# A nanobody against a putative quinol monooxygenase

An arginine on a strand of the target, a putative quinol monooxygenase from an unclassified Mucilaginibacter, offered a binder three things: a charge, a long side chain to lean on, and backbone groups for hydrogen bonding.

Target sequence: MEPLVLLIKFTANAGNKKEFKRLLMELFEAISKEPTFVNAILHEGVQQPDEILVYETWNETLENFLKVQMVKPYRALYEKALTALNVTRELSVYTPFASWVAEVPNRKLL

Starting nanobody: QVQLQESGGGLVQPGGSLRLSCAASGTTLSSDFPGWYRQAPGKERELVASIFGSVLIVYAESVEGRFTISRDNVKNTLYLQMNSLKPEDTAMYYCRDFQAPSWGQGTQVTVSS

The two are predicted to dock like this:
């Protein structure tokens, strides 16, 4: 099964961005415990300061993601926050076809 | 400002058909990830069908082969053609936008003999 990659671009004005980032980090604490979750990287826009980009990878089909993951009860607060904080999002879906990871010396635990 | 208006629900006998419509304003459905969801009394809301562009269409297993989702980009309207309806399909049906996420008010579908 090919991994599922989601790119989600959020637009949040400066007045709401800090609260939205906090809620988004709480969401990913819960998400990171899902058996099919692989990784996620949350980014702030450098040239577009109102943008937050999430890159996330799942070992799961798009169908099952929509049926199972998108309806998890712990997502409810995050979904309400999008409306309450006037945050919009755009989804792009990808399948990876190659990856490189630099070899990094063994690091001490943080 | 996103508004979603569902219509087309009603009472129908088992084996019958209904066509649901969701008219959207404040968003462009062709660049969104809209879907139909349903909720029966005492149950959780569940995905029925979702469409993304012309290439990604997802159906719940319980409706596959019986329901067809489609979109009219000129009218900015999402449809659900429901054939071979069963009592188990009885639920409130909701249209949902992904980008600014919104739910419509819902339209009731009741399948009873």
């Amino acid at each position: 099964m090919e991994p599922l990659v989601l790119l989600i671009k959020f637009t949040a004005n400066a007045g709401n961005k800090k609260e939205f980032k906090r809620l988004l980090m709480e969401l990913f604490e819960a998400i990171s415990k899902e058996p099919t979750f692989v990784n996620a990287i949350l980014h702030e826009g450098v040239q577009q300061p109102d943008e937050i980009l999430v890159y996330e990878t799942w070992n799961e089909t798009l169908e099952n993601f929509l049926k199972v993951q998108m309806v998890k009860p712990y997502r409810a607060l995050y979904e309400k926050a999008l409306t309450a904080l006037n945050v919009t999002r755009e989804l792009s879906v990808y399948t990876p076809f190659a990856s490189w990871v630099a070899e990094v010396p063994n690091r001490k635990l943080l | 400002q996103v508004q979603l208006q569902e219509s087309g629900g009603g009472l129908v006998q088992p084996g019958g058909s209904l066509r649901l419509s969701c008219a959207a304003s404040g968003t462009t459905l062709s660049s969104d990830f809209p879907g139909w969801y349903r909720q029966a009394p005492g149950k959780e809301r569940e995905l029925v069908a979702s469409i993304f562009g012309s290439v990604l269409i997802v159906y719940a297993e319980s409706v596959e082969g019986r329901f067809t989702i489609s979109r009219d980009n000129v009218k900015n309207t999402l449809y659900l053609q429901m054939n071979s309806l069963k009592p188990e399909d009885t639920a409130m049906y909701y249209c949902r936008d992904f980008q600014a996420p919104s739910w419509g008010q819902g339209t009731q579908v009741t399948v009873s003999s």

All structures and outcomes here were computed, and none was confirmed by experiment. Numbering runs sequentially along each chain, without an antibody scheme.

That arginine, target Arg89, initially met the binder's CDR3 loop. Every change was made in the binder, always on the best design so far.

## CDR2 and the helical face

The first mutant changed Ser50 to Gly and Val58 to Ala. Ser50 had grazed target Leu66, while Val58 lay against Glu63 and Leu66. Following these changes, predicted binding was about the same, and neither was kept. Ala58 retained only target Glu63, but the binder shifted, bringing its Tyr37 to target Leu66 and Val71, perhaps in compensation.

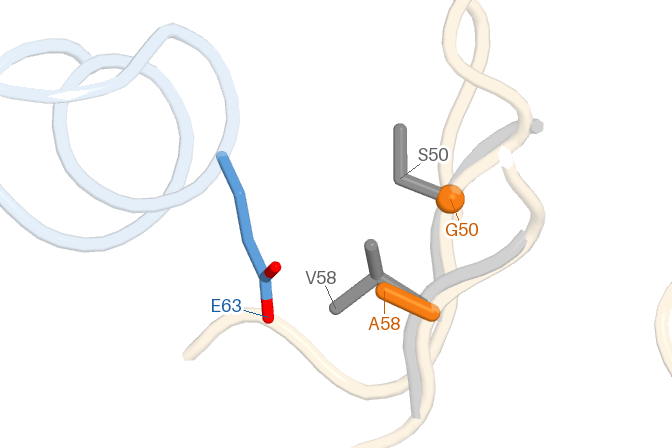
Ser50 to Gly and Val58 to Ala near target Glu63, with the old binder overlaid on the new pose (old side chains gray, new orange, target blue). The close-ups each come from a single predicted structure, whose polar contacts are dashed; the description keeps to bonds found in a majority of the models.

## CDR3 and the strand

Next came Phe98 to Tyr and Pro101 to Ser. Phe98 had nestled against target Met70, Arg89 and Leu91, and Pro101 against Leu82. The pair made the binder stickier in the prediction and was carried forward. Tyr98 preserved the ring's contacts, while Ser101 added hydrogen bonds to target Glu79 and, through its backbone, Thr83. These bonds may explain the gain, though neither change was tested alone.

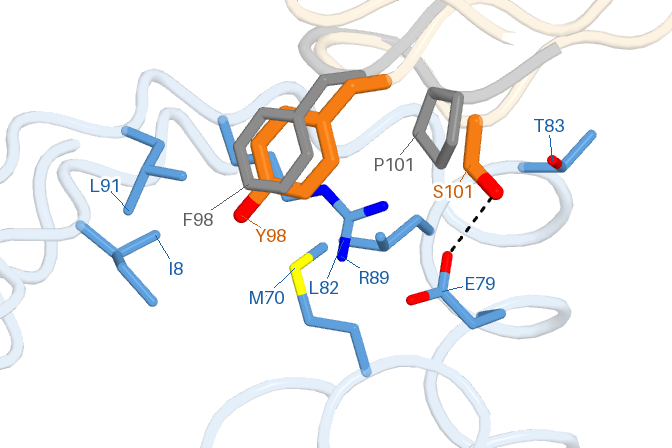
Phe98 to Tyr and Pro101 to Ser among target Met70, Glu79, Thr83 and Arg89.

Phe33 to Val, in CDR1, and Tyr98 to Ile replaced rings that touched target Leu66 and Met70, respectively, and shared Leu91. Adding them was predicted to make binding far weaker, and they were dropped. No reliable placement emerged; short, branched side chains may have covered this hydrophobic patch poorly.

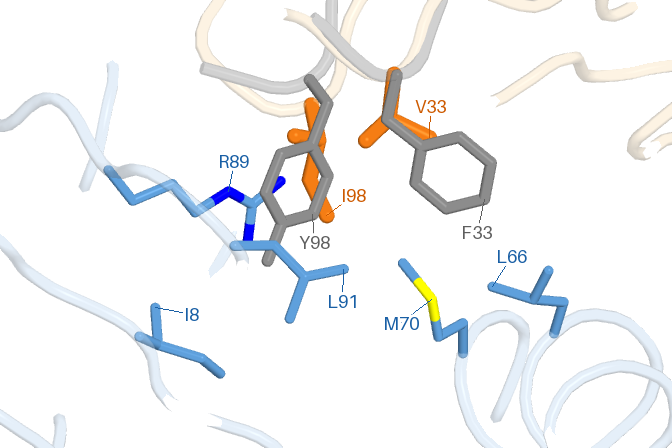
Phe33 to Val and Tyr98 to Ile, overlaid on the earlier pose, near target Leu66, Met70 and Leu91.

Tyr98 to Gln and Ser101 to Gln altered the ring on target Met70, Arg89 and Leu91 and the serine bonded to Glu79. The computed result was a loss relative to the best design so far. The binder moved, Gln98 left the strand for a hydrogen bond with target Glu79, and binder Arg96 lost its salt bridge to that glutamate. A flexible amide probably anchored the loop less well than a ring.

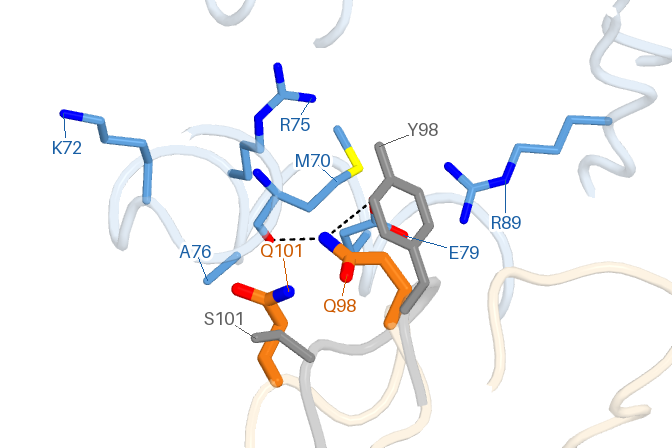
Tyr98 to Gln and Ser101 to Gln near target Met70, Ala76 and Glu79, with the old binder overlaid on the new pose.

Gln99 to Asn came with Ala100 to Thr. Gln99 had paired backbone to backbone with target Arg89, while Ala100 skimmed Thr83, Val87 and Thr88. The combination seemed favorable to modelled binding and was retained. Asn99 kept the pairing, and Thr100 rested on target Thr88 and bonded through its backbone to Thr83, plausibly seating the loop more snugly.

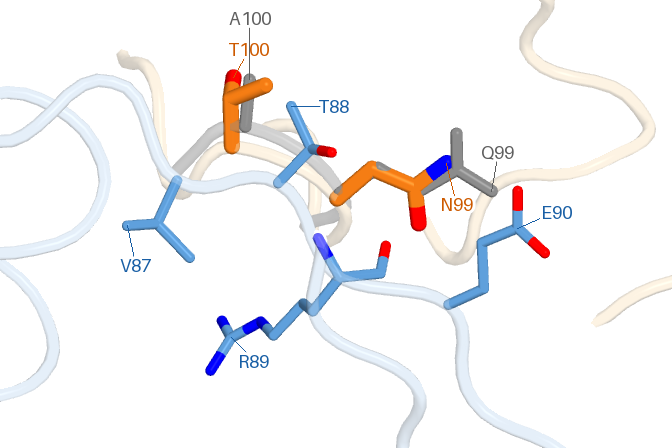
Gln99 to Asn and Ala100 to Thr beside target Val87, Thr88 and Arg89.

Ser54 to Pro altered a residue with no lasting target contact, and Tyr98 to Trp enlarged the ring on target Met70, Arg89 and Leu91. Next to the best design so far, this mutant was predicted to bind worse. Trp98 additionally reached target Ile8 and Glu90, but binder Thr100 lost its bond to target Thr83. Either the bulkier ring or proline's rigidity could have been responsible.

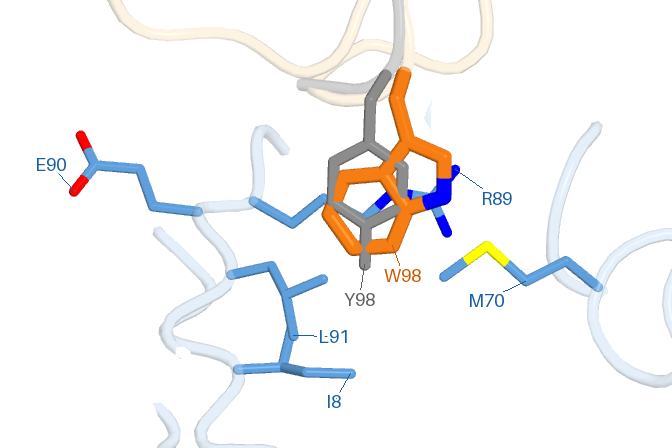
Tyr98 to Trp among target Ile8, Met70, Arg89 and Glu90.

## The loops across helix and strand

Val58 to Ile and Gln99's successor, Asn99, to Leu involved both surfaces: Val58 touched target Glu63, Leu66 and Lys67, and Asn99 paired with Arg89. Following the changes, predicted binding was severely impaired, and both were discarded. Without a dependable pose, the cause remained unclear.

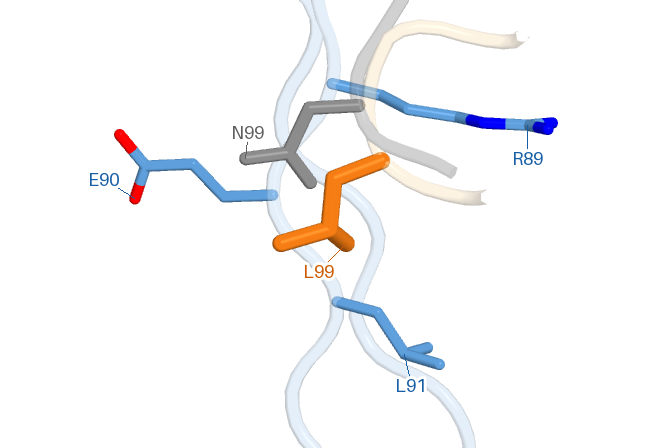
Asn99 to Leu beside target Arg89, Glu90 and Leu91.

Another mutant combined Tyr59 to Trp with Tyr98 to Trp. Tyr59's backbone had bonded to target Lys67, and Tyr98 lay on Met70, Arg89 and Leu91. The binder was computed to be less sticky, so both tyrosines stayed. Trp98 again reached target Ile8 and Glu90, but Trp59 only brushed Lys67. Broader contact at one position did not ensure a gain.

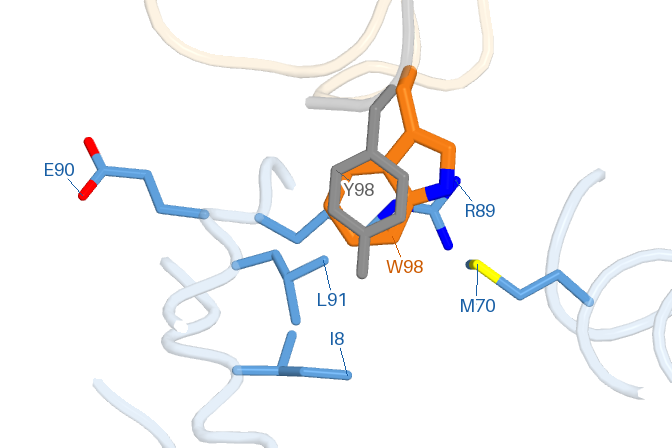
Tyr98 to Trp against target Ile8, Met70, Glu90 and Leu91.

Phe33 to Leu, Ile57 to Arg and Tyr98 to Trp came together. Phe33 had touched target Leu66 and Leu91, Tyr98 also reached Leu91, and Ile57 had no regular partner. Adding all three was expected to tighten binding, and this became the best design so far. Leu33 met target Leu66 and Met70, Trp98 made its wider contacts, and binder Phe52 gained target Leu62 and Leu91. The smaller leucine may have made room for tryptophan, although Arg57, still without a steady contact, could have contributed indirectly.

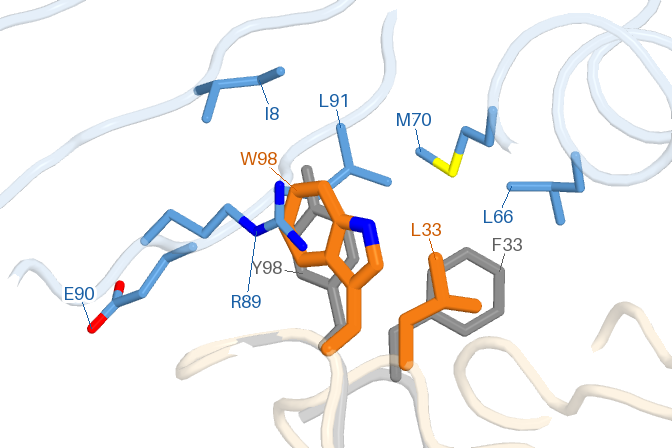
Phe33 to Leu and Tyr98 to Trp among target Ile8, Leu66, Met70 and Leu91.

## CDR1 and the rim

Leu29 to Ile and Asp32 to His changed two residues lacking persistent target contacts. The result was a loss in predicted binding, and neither was adopted. The new residues did not engage the target either, so contacts offered little explanation; loop shape or charge may have mattered.

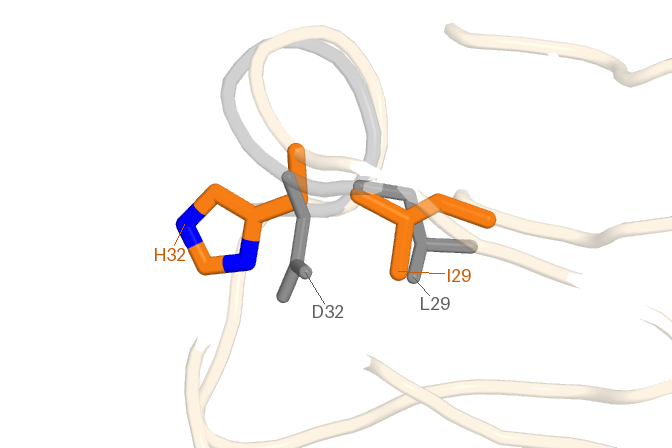
Leu29 to Ile and Asp32 to His, with no target residue near enough to draw.

Leu29 to Ile was then paired with Leu56 to Thr, where the leucine had leaned on target Leu62 and Glu63. This appeared highly unfavorable to modelled binding and was set aside. The binder could not be placed with confidence. Threonine may have been too short and polar for target Leu62, but Ile29 was also suspect.

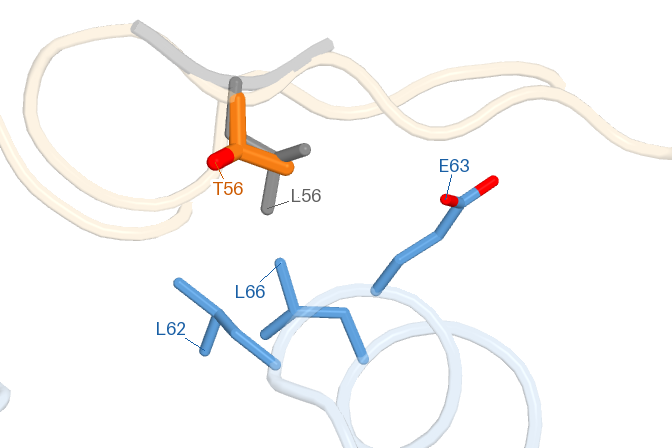
Leu56 to Thr, overlaid on the earlier pose, near target Leu62, Glu63 and Leu66.

## The patch around target Met70

Trp98 to Tyr and Asn99 to Gln restored earlier residues. Trp98 had spanned target Ile8, Met70 and Arg89 through Leu91, with Asn99 lying along Arg89. Compared with the best design so far, the mutant was predicted to bind worse. Tyr98 gave up target Ile8 and Glu90, and Gln99 kept only the backbone bond, suggesting a looser fit along the strand.

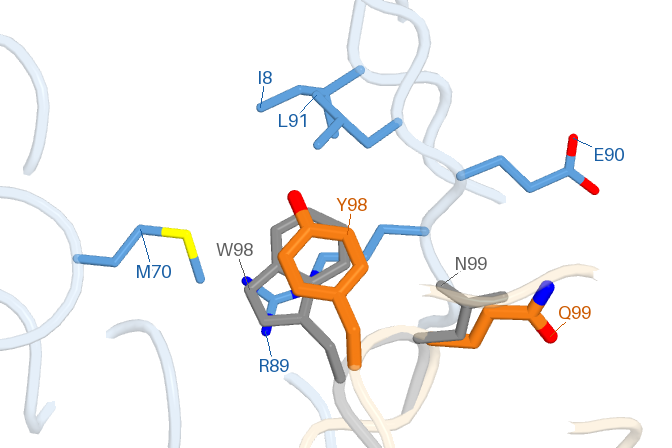
Trp98 to Tyr and Asn99 to Gln near target Ile8, Arg89 and Glu90.

Val58 to Trp and Trp98 to Asn added bulk against target Glu63, Leu66 and Lys67 and removed it from Met70 and the strand. Afterward, computed binding was greatly impaired, and the pair was rejected. No trustworthy pose remained; crowding at the helix and an uncovered hydrophobic patch were both plausible causes.

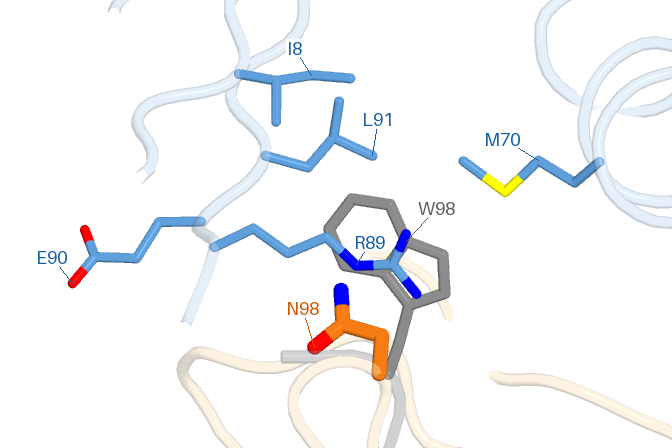
Trp98 to Asn, overlaid on the earlier pose, near target Ile8, Met70 and Leu91.

## The CDR2 and CDR3 flanks

Phe52 to Tyr and Thr100 to Asn changed a ring on target Leu62, Leu91 and Val93 and a side chain on Thr88. The modelled binder was about as sticky as before, and neither change was kept. Tyr52 held the same partners, suggesting room for its hydroxyl, while Asn100 only skimmed target Thr83 and Thr88.

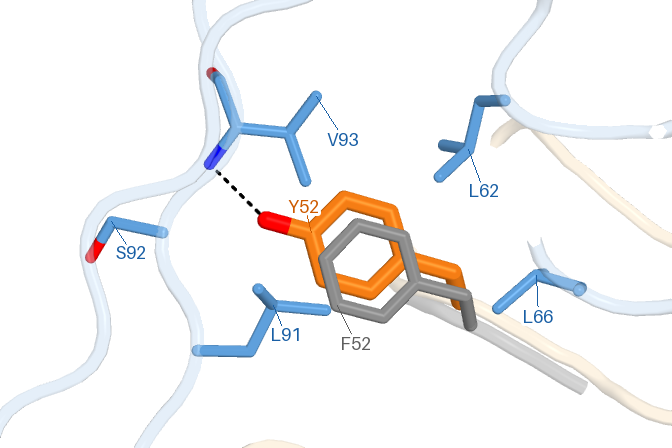
Phe52 to Tyr against target Leu62, Leu91 and Val93.

Phe52 to Arg, Tyr59 to Asn and Asn99 to Met altered that same ring, a light contact with target Lys67, and the partner of Arg89. Together they were expected to weaken binding greatly and were not retained. No convincing pose emerged, but placing a charge against hydrophobic residues was one likely cost.

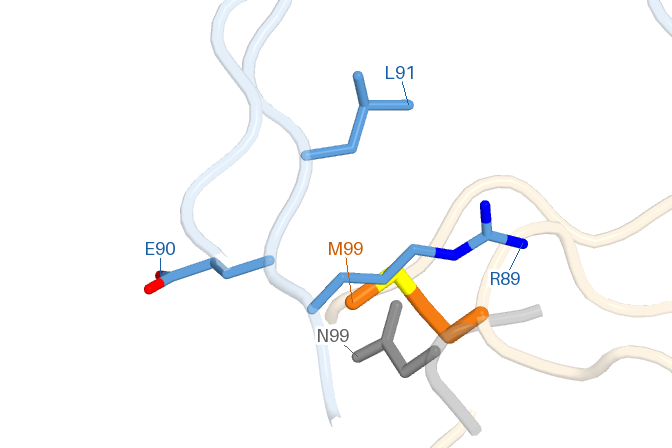
Asn99 to Met beside target Arg89, Glu90 and Leu91.

Tyr59 to Thr came with Arg96 to Gly and Thr100 to Asp. The old residues had, respectively, grazed target Lys67, formed a salt bridge with Glu79 and touched Thr88. The prediction was a large loss against the best design so far. The pose was uncertain, but removing a positive charge and adding a negative one plausibly suited target Glu79 poorly.

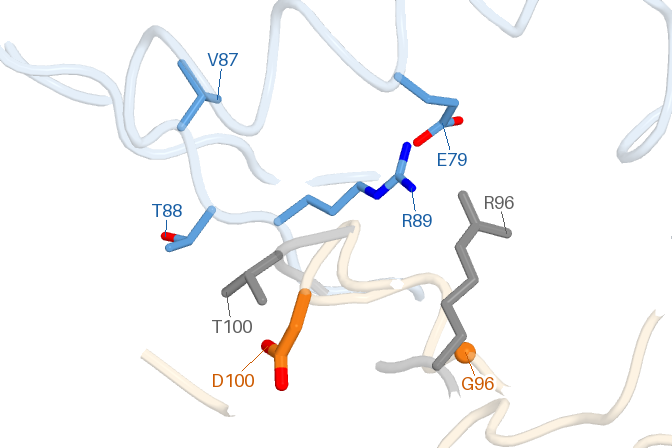
Arg96 to Gly and Thr100 to Asp near target Glu79, Thr88 and Arg89.

Leu56 to Ile and Tyr59 to His replaced residues touching target Leu62 and Glu63 and, lightly, Lys67. They seemed inconsequential for predicted binding and were left out. Ile56 still met target Leu62 and His59 still brushed Lys67, so the similar chemistry apparently sufficed.

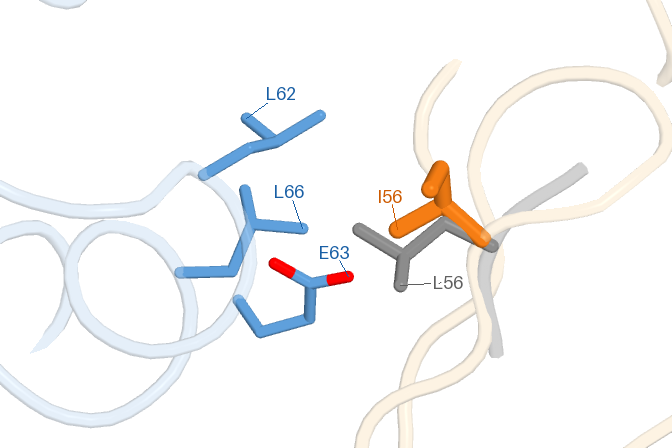
Leu56 to Ile near target Leu62, Glu63 and Leu66.

## The whole interface

The overall best design carried Phe33 to Leu, Ile57 to Arg, Phe98 to Trp, Gln99 to Asn, Ala100 to Thr and Pro101 to Ser. It was predicted to bind far better than the start, with moderate confidence in its interface.

Final sequence: QVQLQESGGGLVQPGGSLRLSCAASGTTLSSDLPGWYRQAPGKERELVASIFGSVLRVYAESVEGRFTISRDNVKNTLYLQMNSLKPEDTAMYYCRDWNTSSWGQGTQVTVSS

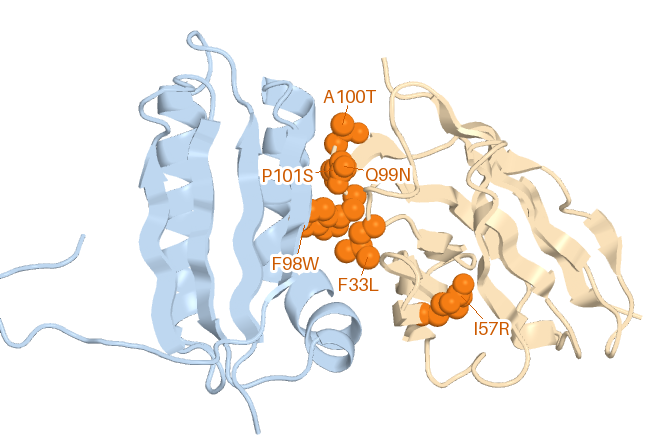
The final complex, with the target pale blue, the binder pale orange and the changed side chains as orange spheres.

The predictions favored an aromatic residue at binder position 98 over target Met70, Arg89 and Leu91, with tryptophan coming out ahead only alongside Leu33 and Arg57. They favored small polar residues at binder positions 99 to 101, with backbone pairing to target Arg89, and binder Arg96 and Ser101 facing target Glu79. In CDR2, the preferred design held a ring at 52 and aliphatic side chains at 56 and 58.

Because changes always came in groups, the warnings are tentative. The predictions disfavored combinations that removed the ring at 98, put charge at 52, polarity at 56, extra bulk at 58 or a hydrophobic side chain at 99, altered Leu29, or gave up the salt bridge to target Glu79.